The target is a bacterial cell division protein.

Target sequence: MPVLHLTTIIHAPVQRCFDLCRSVEVHMASTAHTNEKVIAGKMKGLCEHGDQITWEAKHFGIVQQLSVEITQMQPYSYFQDKMVKGAFKYFTHDHFFEPADGHCIVRDVFNYAAPLGILGRIIESSFLNSYMYQLLQTRNAVIKRLAESDWSPG

Starting minibinder sequence: QKLKLTPEERKLYRKLERSMRKGARNVRRRAKKLRENGDDEEAEELLKFFKFFYLFFKHFFFKQ

Structure prediction before any mutation:
């Protein structure tokens, strides 16, 4: 059962980092969902406890959906999102925000499982762990750059 | 304000795309081995999960 941990130091206030991490616009930009559309739930702005985001992907007429919900939130210190629809067995993403002398220490804990049985565990844990870690790293690099600049979603 | 990726960020996403292509080859090989062993249902489940994963976790580009 893979659990990924990532720590990112961002030279920006905690409030800014927290808000960027819960921004629908930043989520769309910082993940691999570029050619897919947010079709339901929170369509714009900052997610709150209980908000959901549903993405839809089409490929040769076949439609699939991924839905994620903000299941816990402690404003400006912590929030959690969970998959509520999709092909994983489960995934849960914890976001922790700690202030440090005008900076923000962002910690991500990502806990997930593929639905595959014994035959999938060996290969999918190595590929899935590596890929998800790199994706999370890439997301956080974008968030760090945005937080440390004057960028806003408009 | 529209988000544009830097060249360095685009390089990271290209690395993700290469990883995804490698993953696709591995999944295809495993599905073939499963079918050769008579495990057709497991092969189908593996391919279904990977198709979902490919669609939602594939590398992407911002339109400029």
């Amino acid at each position: 059962m893979p659990v990924l941990h990532l720590t990112t130091i961002i030279h920006a206030p905690v409030q800014r980092c927290f808000d960027l991490c819960r921004s629908v616009e930043v989520h769309m930009a910082s993940t691999a969902h570029t050619n897919e559309k947010v079709i339901a739930g929170k369509m714009k702005g900052l997610c709150e406890h209980g908000d959901q985001i549903t993405w839809e992907a089409k490929h040769f007429g076949i439609v699939q959906q991924l839905s994620v919900e903000i299941t816990q939130m402690q404003p400006y210190s912590y929030f959690q999102d969970k998959m509520v629809k999709g092909a994983f067995k489960y995934f849960t993403h914890d976001h922790f925000f700690e202030p440090a002398d005008g900076h923000c220490i962002v910690r991500d804990v990502f806990n997930y499982a593929a639905p595959l049985g014994i035959l999938g565990r060996i290969i999918e844990s190595s590929f899935l762990n590596s890929y998800m870690y790199q994706l999370l790293q890439t997301r956080n690099a974008v968030i760090k750059r945005l937080a440390e600049s004057d960028w806003s979603p408009g | 304000q529209k988000l544009k990726l830097t060249p360095e960020e685009r390089k990271l996403y290209r690395k993700l795309e290469r990883s995804m292509r490698k993953g696709a080859r591995n999944v295809r090989r495993r599905a073939k081995k499963l079918r050769e062993n008579g495990d057709d249902e497991e092969a189908e489940e593996l391919l279904k999960f990977f198709k979902f994963f490919y669609l939602f976790f594939k590398h992407f580009f911002f339109k400029q």

Every structure and outcome here is computed, and none rests on a binding measurement.

## Round 1: L16→Y and F50→H

The L16→Y, F50→H variant of the binder is predicted to lose much of its affinity. In the starting design, L16 on the first helix rests against target Y131, Q134, L135 and T138, while F50 on the second meets target F127. The variant cannot be placed reliably on the target. Tyrosine may crowd the first site, or the more polar histidine may suit the second poorly.

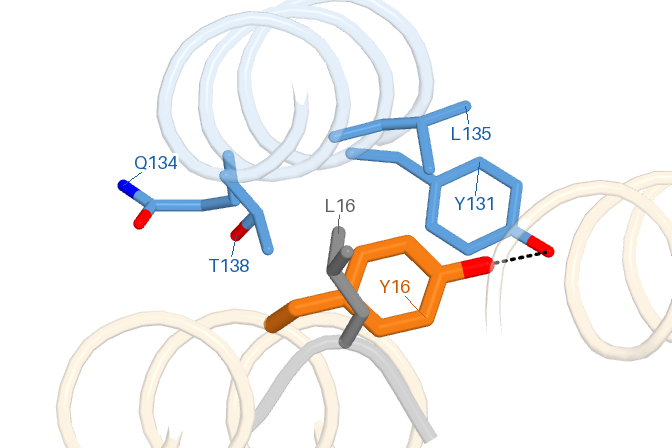
L16→Y beside target Y131, Q134, L135 and T138, with the old side chain gray, the new one orange and target residues blue. In every panel, a dashed line is a polar contact in that particular model; the text follows the consensus of the predictions, so the two can differ.

## Round 2: T6→N and F56→Q

The T6→N and F56→Q substitutions together sharply reduce predicted affinity. Binder T6, in the opening loop, touches target R145, and F56, on the second helix, covers target W55, E56, A57 and Q64 to L66. No dependable arrangement emerges for the variant, and the blame cannot be divided. The starting design stays.

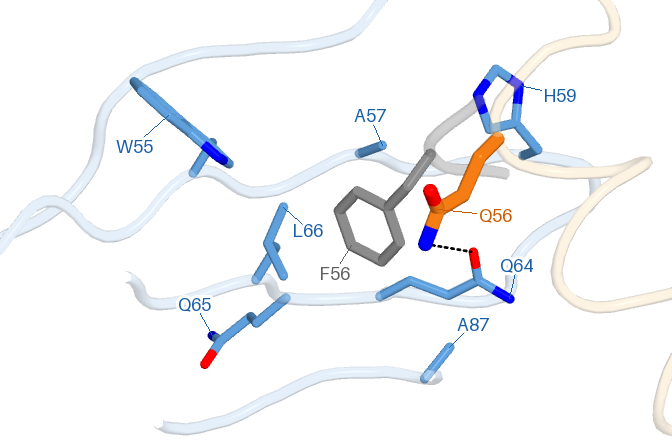
F56→Q near target W55, A57, Q64, Q65 and L66.

## Round 3: H59→M

The H59→M variant is predicted to associate less readily than the best design so far. Histidine, in the binder's tail, only grazes target Y131, whereas methionine reaches target W55 and L66. The binder repositions, gaining some contacts but parting its L3, F50 and F52 from target A29, F127 and Q64, respectively. The new nonpolar contacts apparently do not repay the rearrangement.

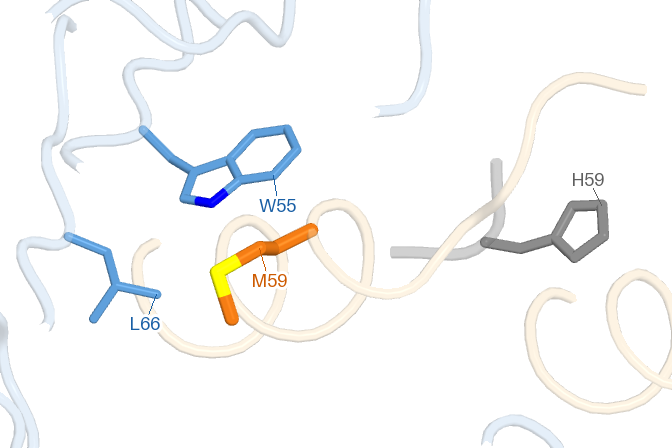
H59→M with target W55 and L66, the old binder overlaid on the new pose.

## Round 4: K63→N

The K63→N variant loses affinity in the prediction. Neither residue holds a steady contact from this tail position, although binder F56 loses touch with target E56. A positive charge is gone, but the contacts offer little explanation.

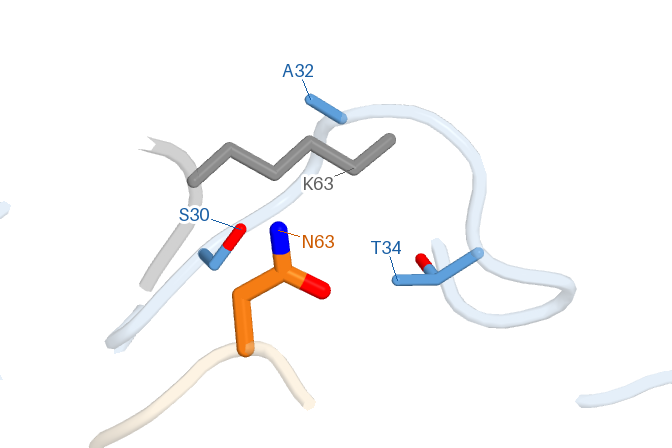
K63→N near target S30, A32 and T34, the old binder overlaid on the new pose.

## Round 5: F52→K and F56→N

The F52→K and F56→N substitutions enhance predicted affinity, and both are carried forward. On the binder's second helix, K52 keeps phenylalanine's contacts with target Q64 and A87 but gives up L66, G86 and F88. N56 trades broad ring contact for hydrogen bonds to the backbone of target Q65 and A87, while still touching L66. Binder L46 and F49 also reach target I123.

A short amide may suit this site because it can pair with available backbone groups. Glutamine, tried here earlier, is longer and came with a different partner, so neither round isolates position 56.

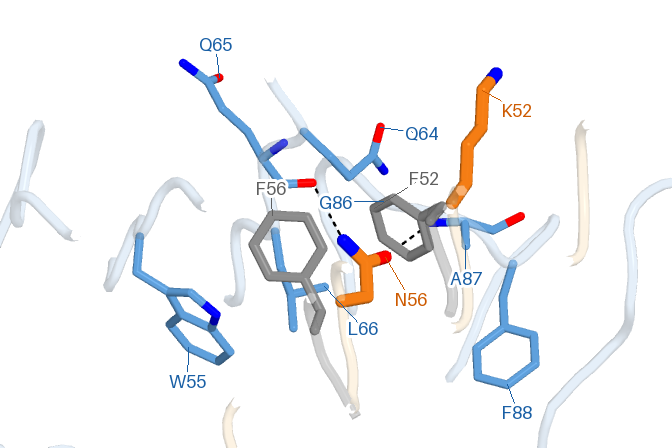
F52→K and F56→N among target Q64, Q65, L66, G86, A87 and F88.

## Round 6: T6→N and H59→M

With T6→N and H59→M, the binder is expected to associate far less readily. N6 keeps threonine's contact with target R145. Binder H59 had only brushed target T31 and H33, while M59 lies against target E36, W55 to A57 and Q64 to L66. The binder moves, and its Y13 and L16 leave target T138. As in round 3, methionine may draw it out of register, though N6 could contribute.

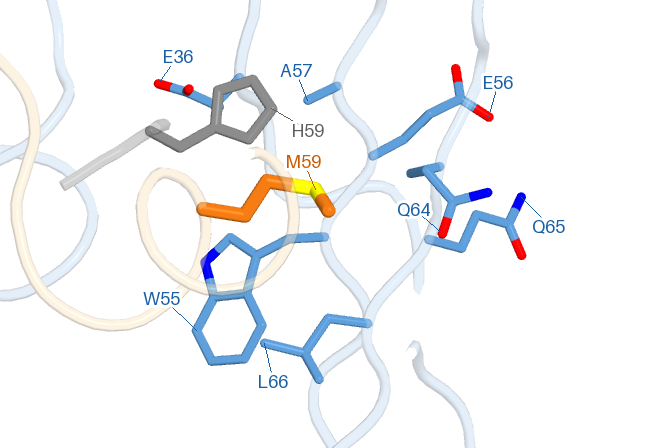
H59→M with target E36, W55, A57, Q64 and L66.

## Round 7: F61→Q

The F61→Q variant suffers a large loss of predicted affinity. Neither side chain contacts the target steadily, yet the binder settles differently. Its K52 leaves target Q64, F53 leaves target F127, and N56 loses its hydrogen bond to target Q65. The ring may help organize the tail, an indirect role that the contacts cannot establish.

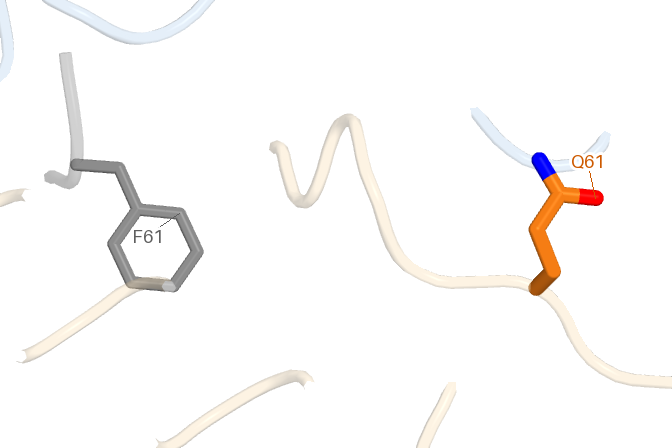
F61→Q, with the old binder overlaid on the new pose and no target residue near enough to draw.

## Round 8: K58→E

The K58→E substitution greatly reduces predicted affinity. Lysine, at the end of the binder's second helix, has no lasting partner, and glutamate merely skims target H59. Binder F61 gains target L135, but F49 loses target F88 and K52 loses target Q64 and A87. Reversing the charge may unsettle the helix's placement.

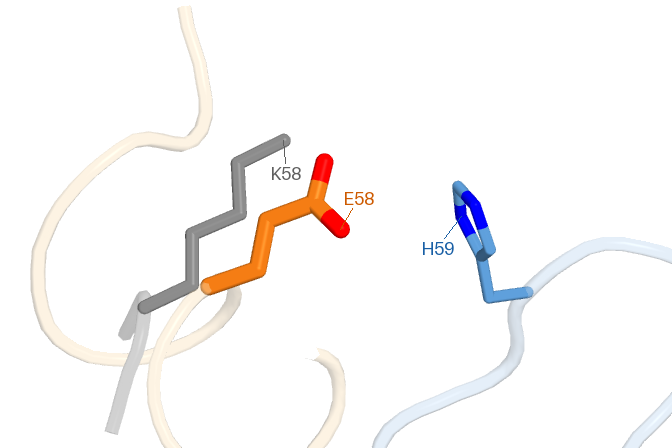
K58→E beside target H59.

## Round 9: N26→I

The N26→I variant is predicted to associate more readily and becomes the best design so far. Asparagine, on the binder's first helix, has no steady partner, while isoleucine rests against target S126. Binder Q1 regains contact with target W151, and F49 loses target I123. A branched nonpolar side chain plausibly extends the interface beside the target's hydrophobic I123 and F127.

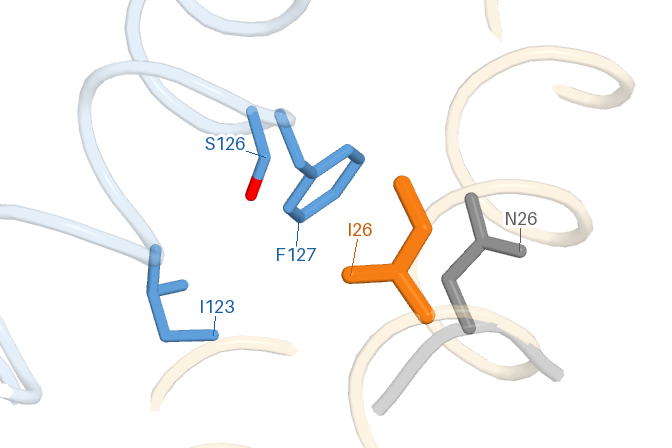
N26→I near target I123, S126 and F127.

## Round 10: K4→R and L55→Y

The K4→R, L55→Y variant roughly keeps its predicted affinity, and neither substitution is retained. Binder position 4 hydrogen-bonds to target R145 through its backbone, which arginine preserves. On the second helix, Y55 keeps leucine's contacts with target A57, H59 and Q64 but loses I62. The larger ring seems to fit without adding anything.

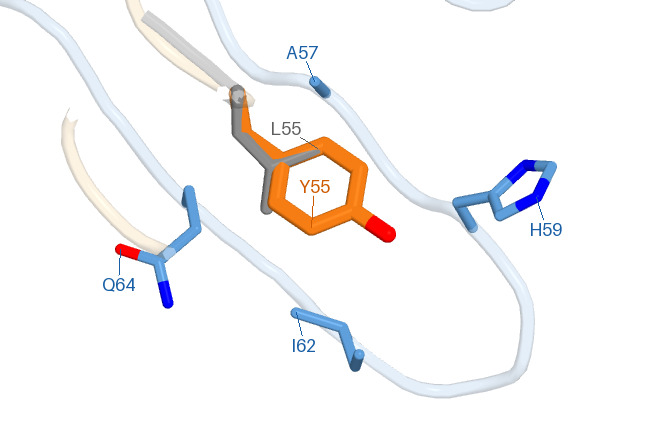
L55→Y with target A57, H59, I62 and Q64.

## Round 11: L55→I

The L55→I substitution is about neutral for predicted affinity, so leucine stays. Isoleucine meets the same target residues: A57, H59, I62 and Q64. Together with the tyrosine result, this suggests that the site accepts hydrophobic bulk in several shapes.

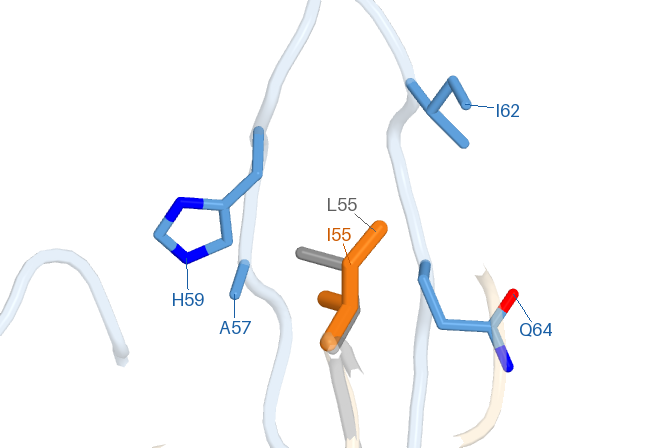
L55→I with target A57, H59, I62 and Q64.

## Round 12: F57→L

The F57→L variant is expected to associate far less readily. On the binder's second helix, phenylalanine nestles against target F88, M132 and L135, with a backbone hydrogen bond to target Y131. Leucine touches only Y131 and M132, and that bond disappears. The smaller side chain probably underfills this pocket, so hydrophobicity alone seems insufficient.

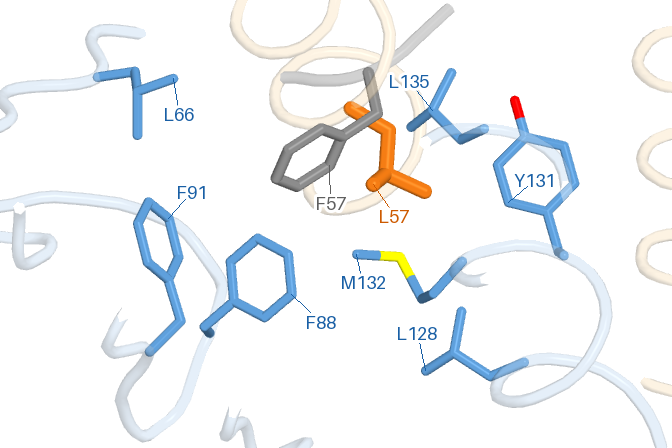
F57→L among target F88, Y131, M132 and L135.

## Round 13: K4→E

The K4→E variant holds about the same predicted affinity and is not adopted. The binder's backbone hydrogen bond to target R145 survives the charge reversal, as it survived arginine. The side chain here appears to matter little.

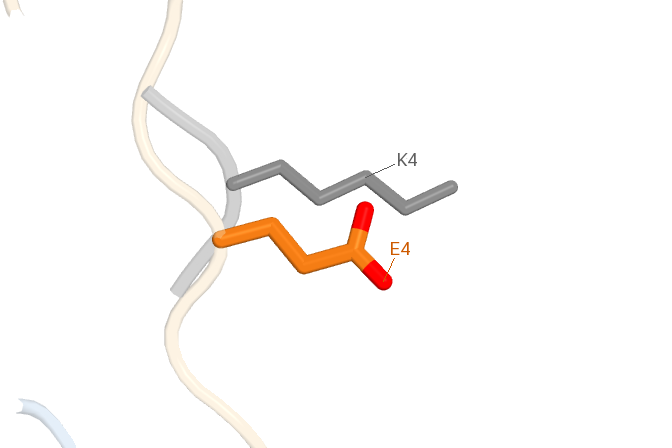
K4→E, with no target residue near enough to draw.

## Round 14: F49→R

The F49→R substitution steeply reduces predicted affinity. Binder F49, on the second helix, sits among target A87, F88, A114, P115 and L128, and with arginine no credible complex is modelled. Placing a charge in this nonpolar pocket is likely to be costly.

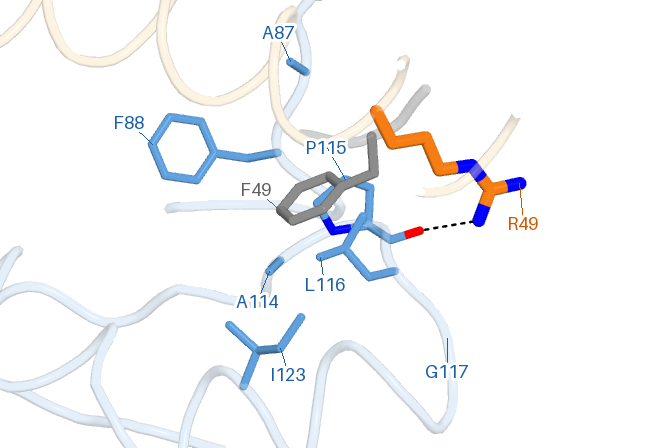
F49→R near target A87, F88, A114 and P115.

## Round 15: L3→I and F49→W

The L3→I, F49→W variant is predicted to associate about as readily as the best design so far, which stays. In the binder's opening loop, I3 keeps leucine's contacts with target A29, S30, L146 and W151 and adds V142. W49 retains target P115 and L128, exchanges F88 and A114 for L116 and I123, and hydrogen-bonds to the backbone of A87. Unlike arginine, tryptophan preserves a broad aromatic face, which may explain why it is tolerated.

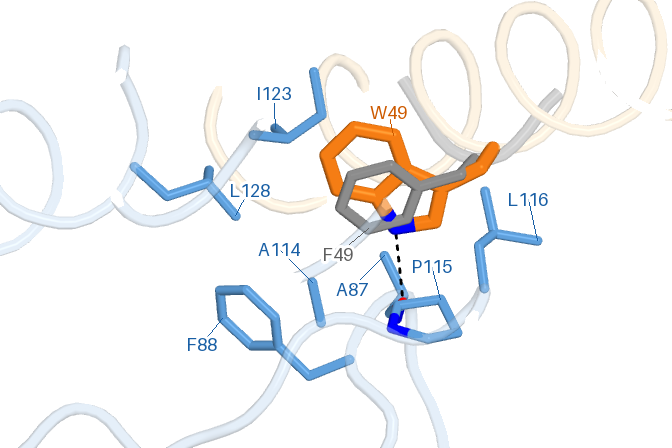
F49→W among target A87, P115, L116, I123 and L128.

## Round 16: L16→S and F62→P

The L16→S, F62→P variant loses much of its predicted affinity. Binder S16 still touches target Y131 and L135 and makes a backbone hydrogen bond to Q134, but offers less nonpolar surface than leucine. In the binder's tail, proline forfeits phenylalanine's contact with target H33 and restricts the backbone. Either could be responsible. Both replacements of L16 came with a second substitution, so its importance remains an inference.

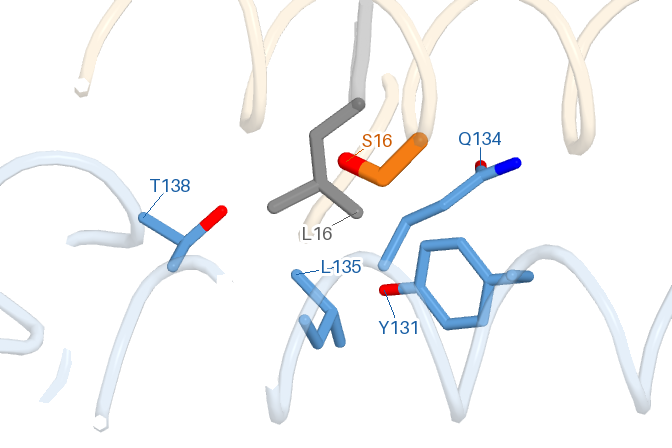
L16→S beside target Y131, Q134, L135 and T138.

## What the predictions favor

The best design overall comes from round 9. It carries N26→I, F52→K and F56→N, and its predicted affinity is far above that of the starting design.

Final sequence: QKLKLTPEERKLYRKLERSMRKGARIVRRRAKKLRENGDDEEAEELLKFFKKFYLNFKHFFFKQ

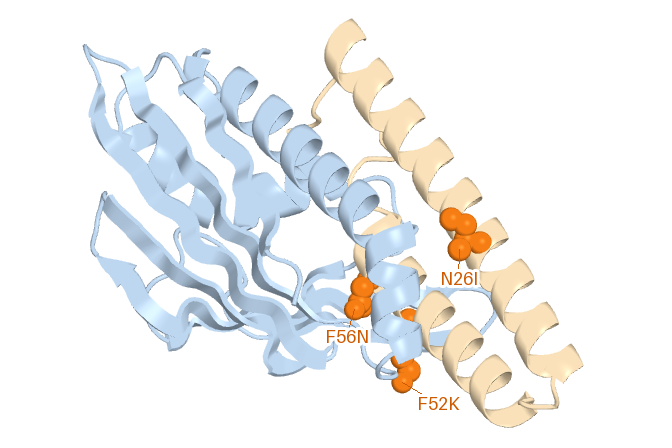
The whole final complex, with the target pale blue, the binder pale orange and side chains that differ from the start as orange spheres.

The predictions favor an aromatic core on the binder's second helix, where F49, F53 and F57 surround target F88 and reach L128, M132 and L135. Position 49 appears to accept tryptophan, while position 57 prefers phenylalanine to leucine. Beside this core, they favor K52 and N56 as a pair, with asparagine bonding to the target's backbone. On the first helix, I26 is preferred to asparagine, and L16 against target Y131 is worth keeping. Binder L3 contacts target L146 and W151, and E9 forms a salt bridge with target R145.

Binder positions 4 and 55 allow some variety, but the tail is sensitive even where direct contacts are sparse. The predictions argue against arginine at 49, glutamate at 58, methionine at 59, glutamine at 61 and asparagine at 63.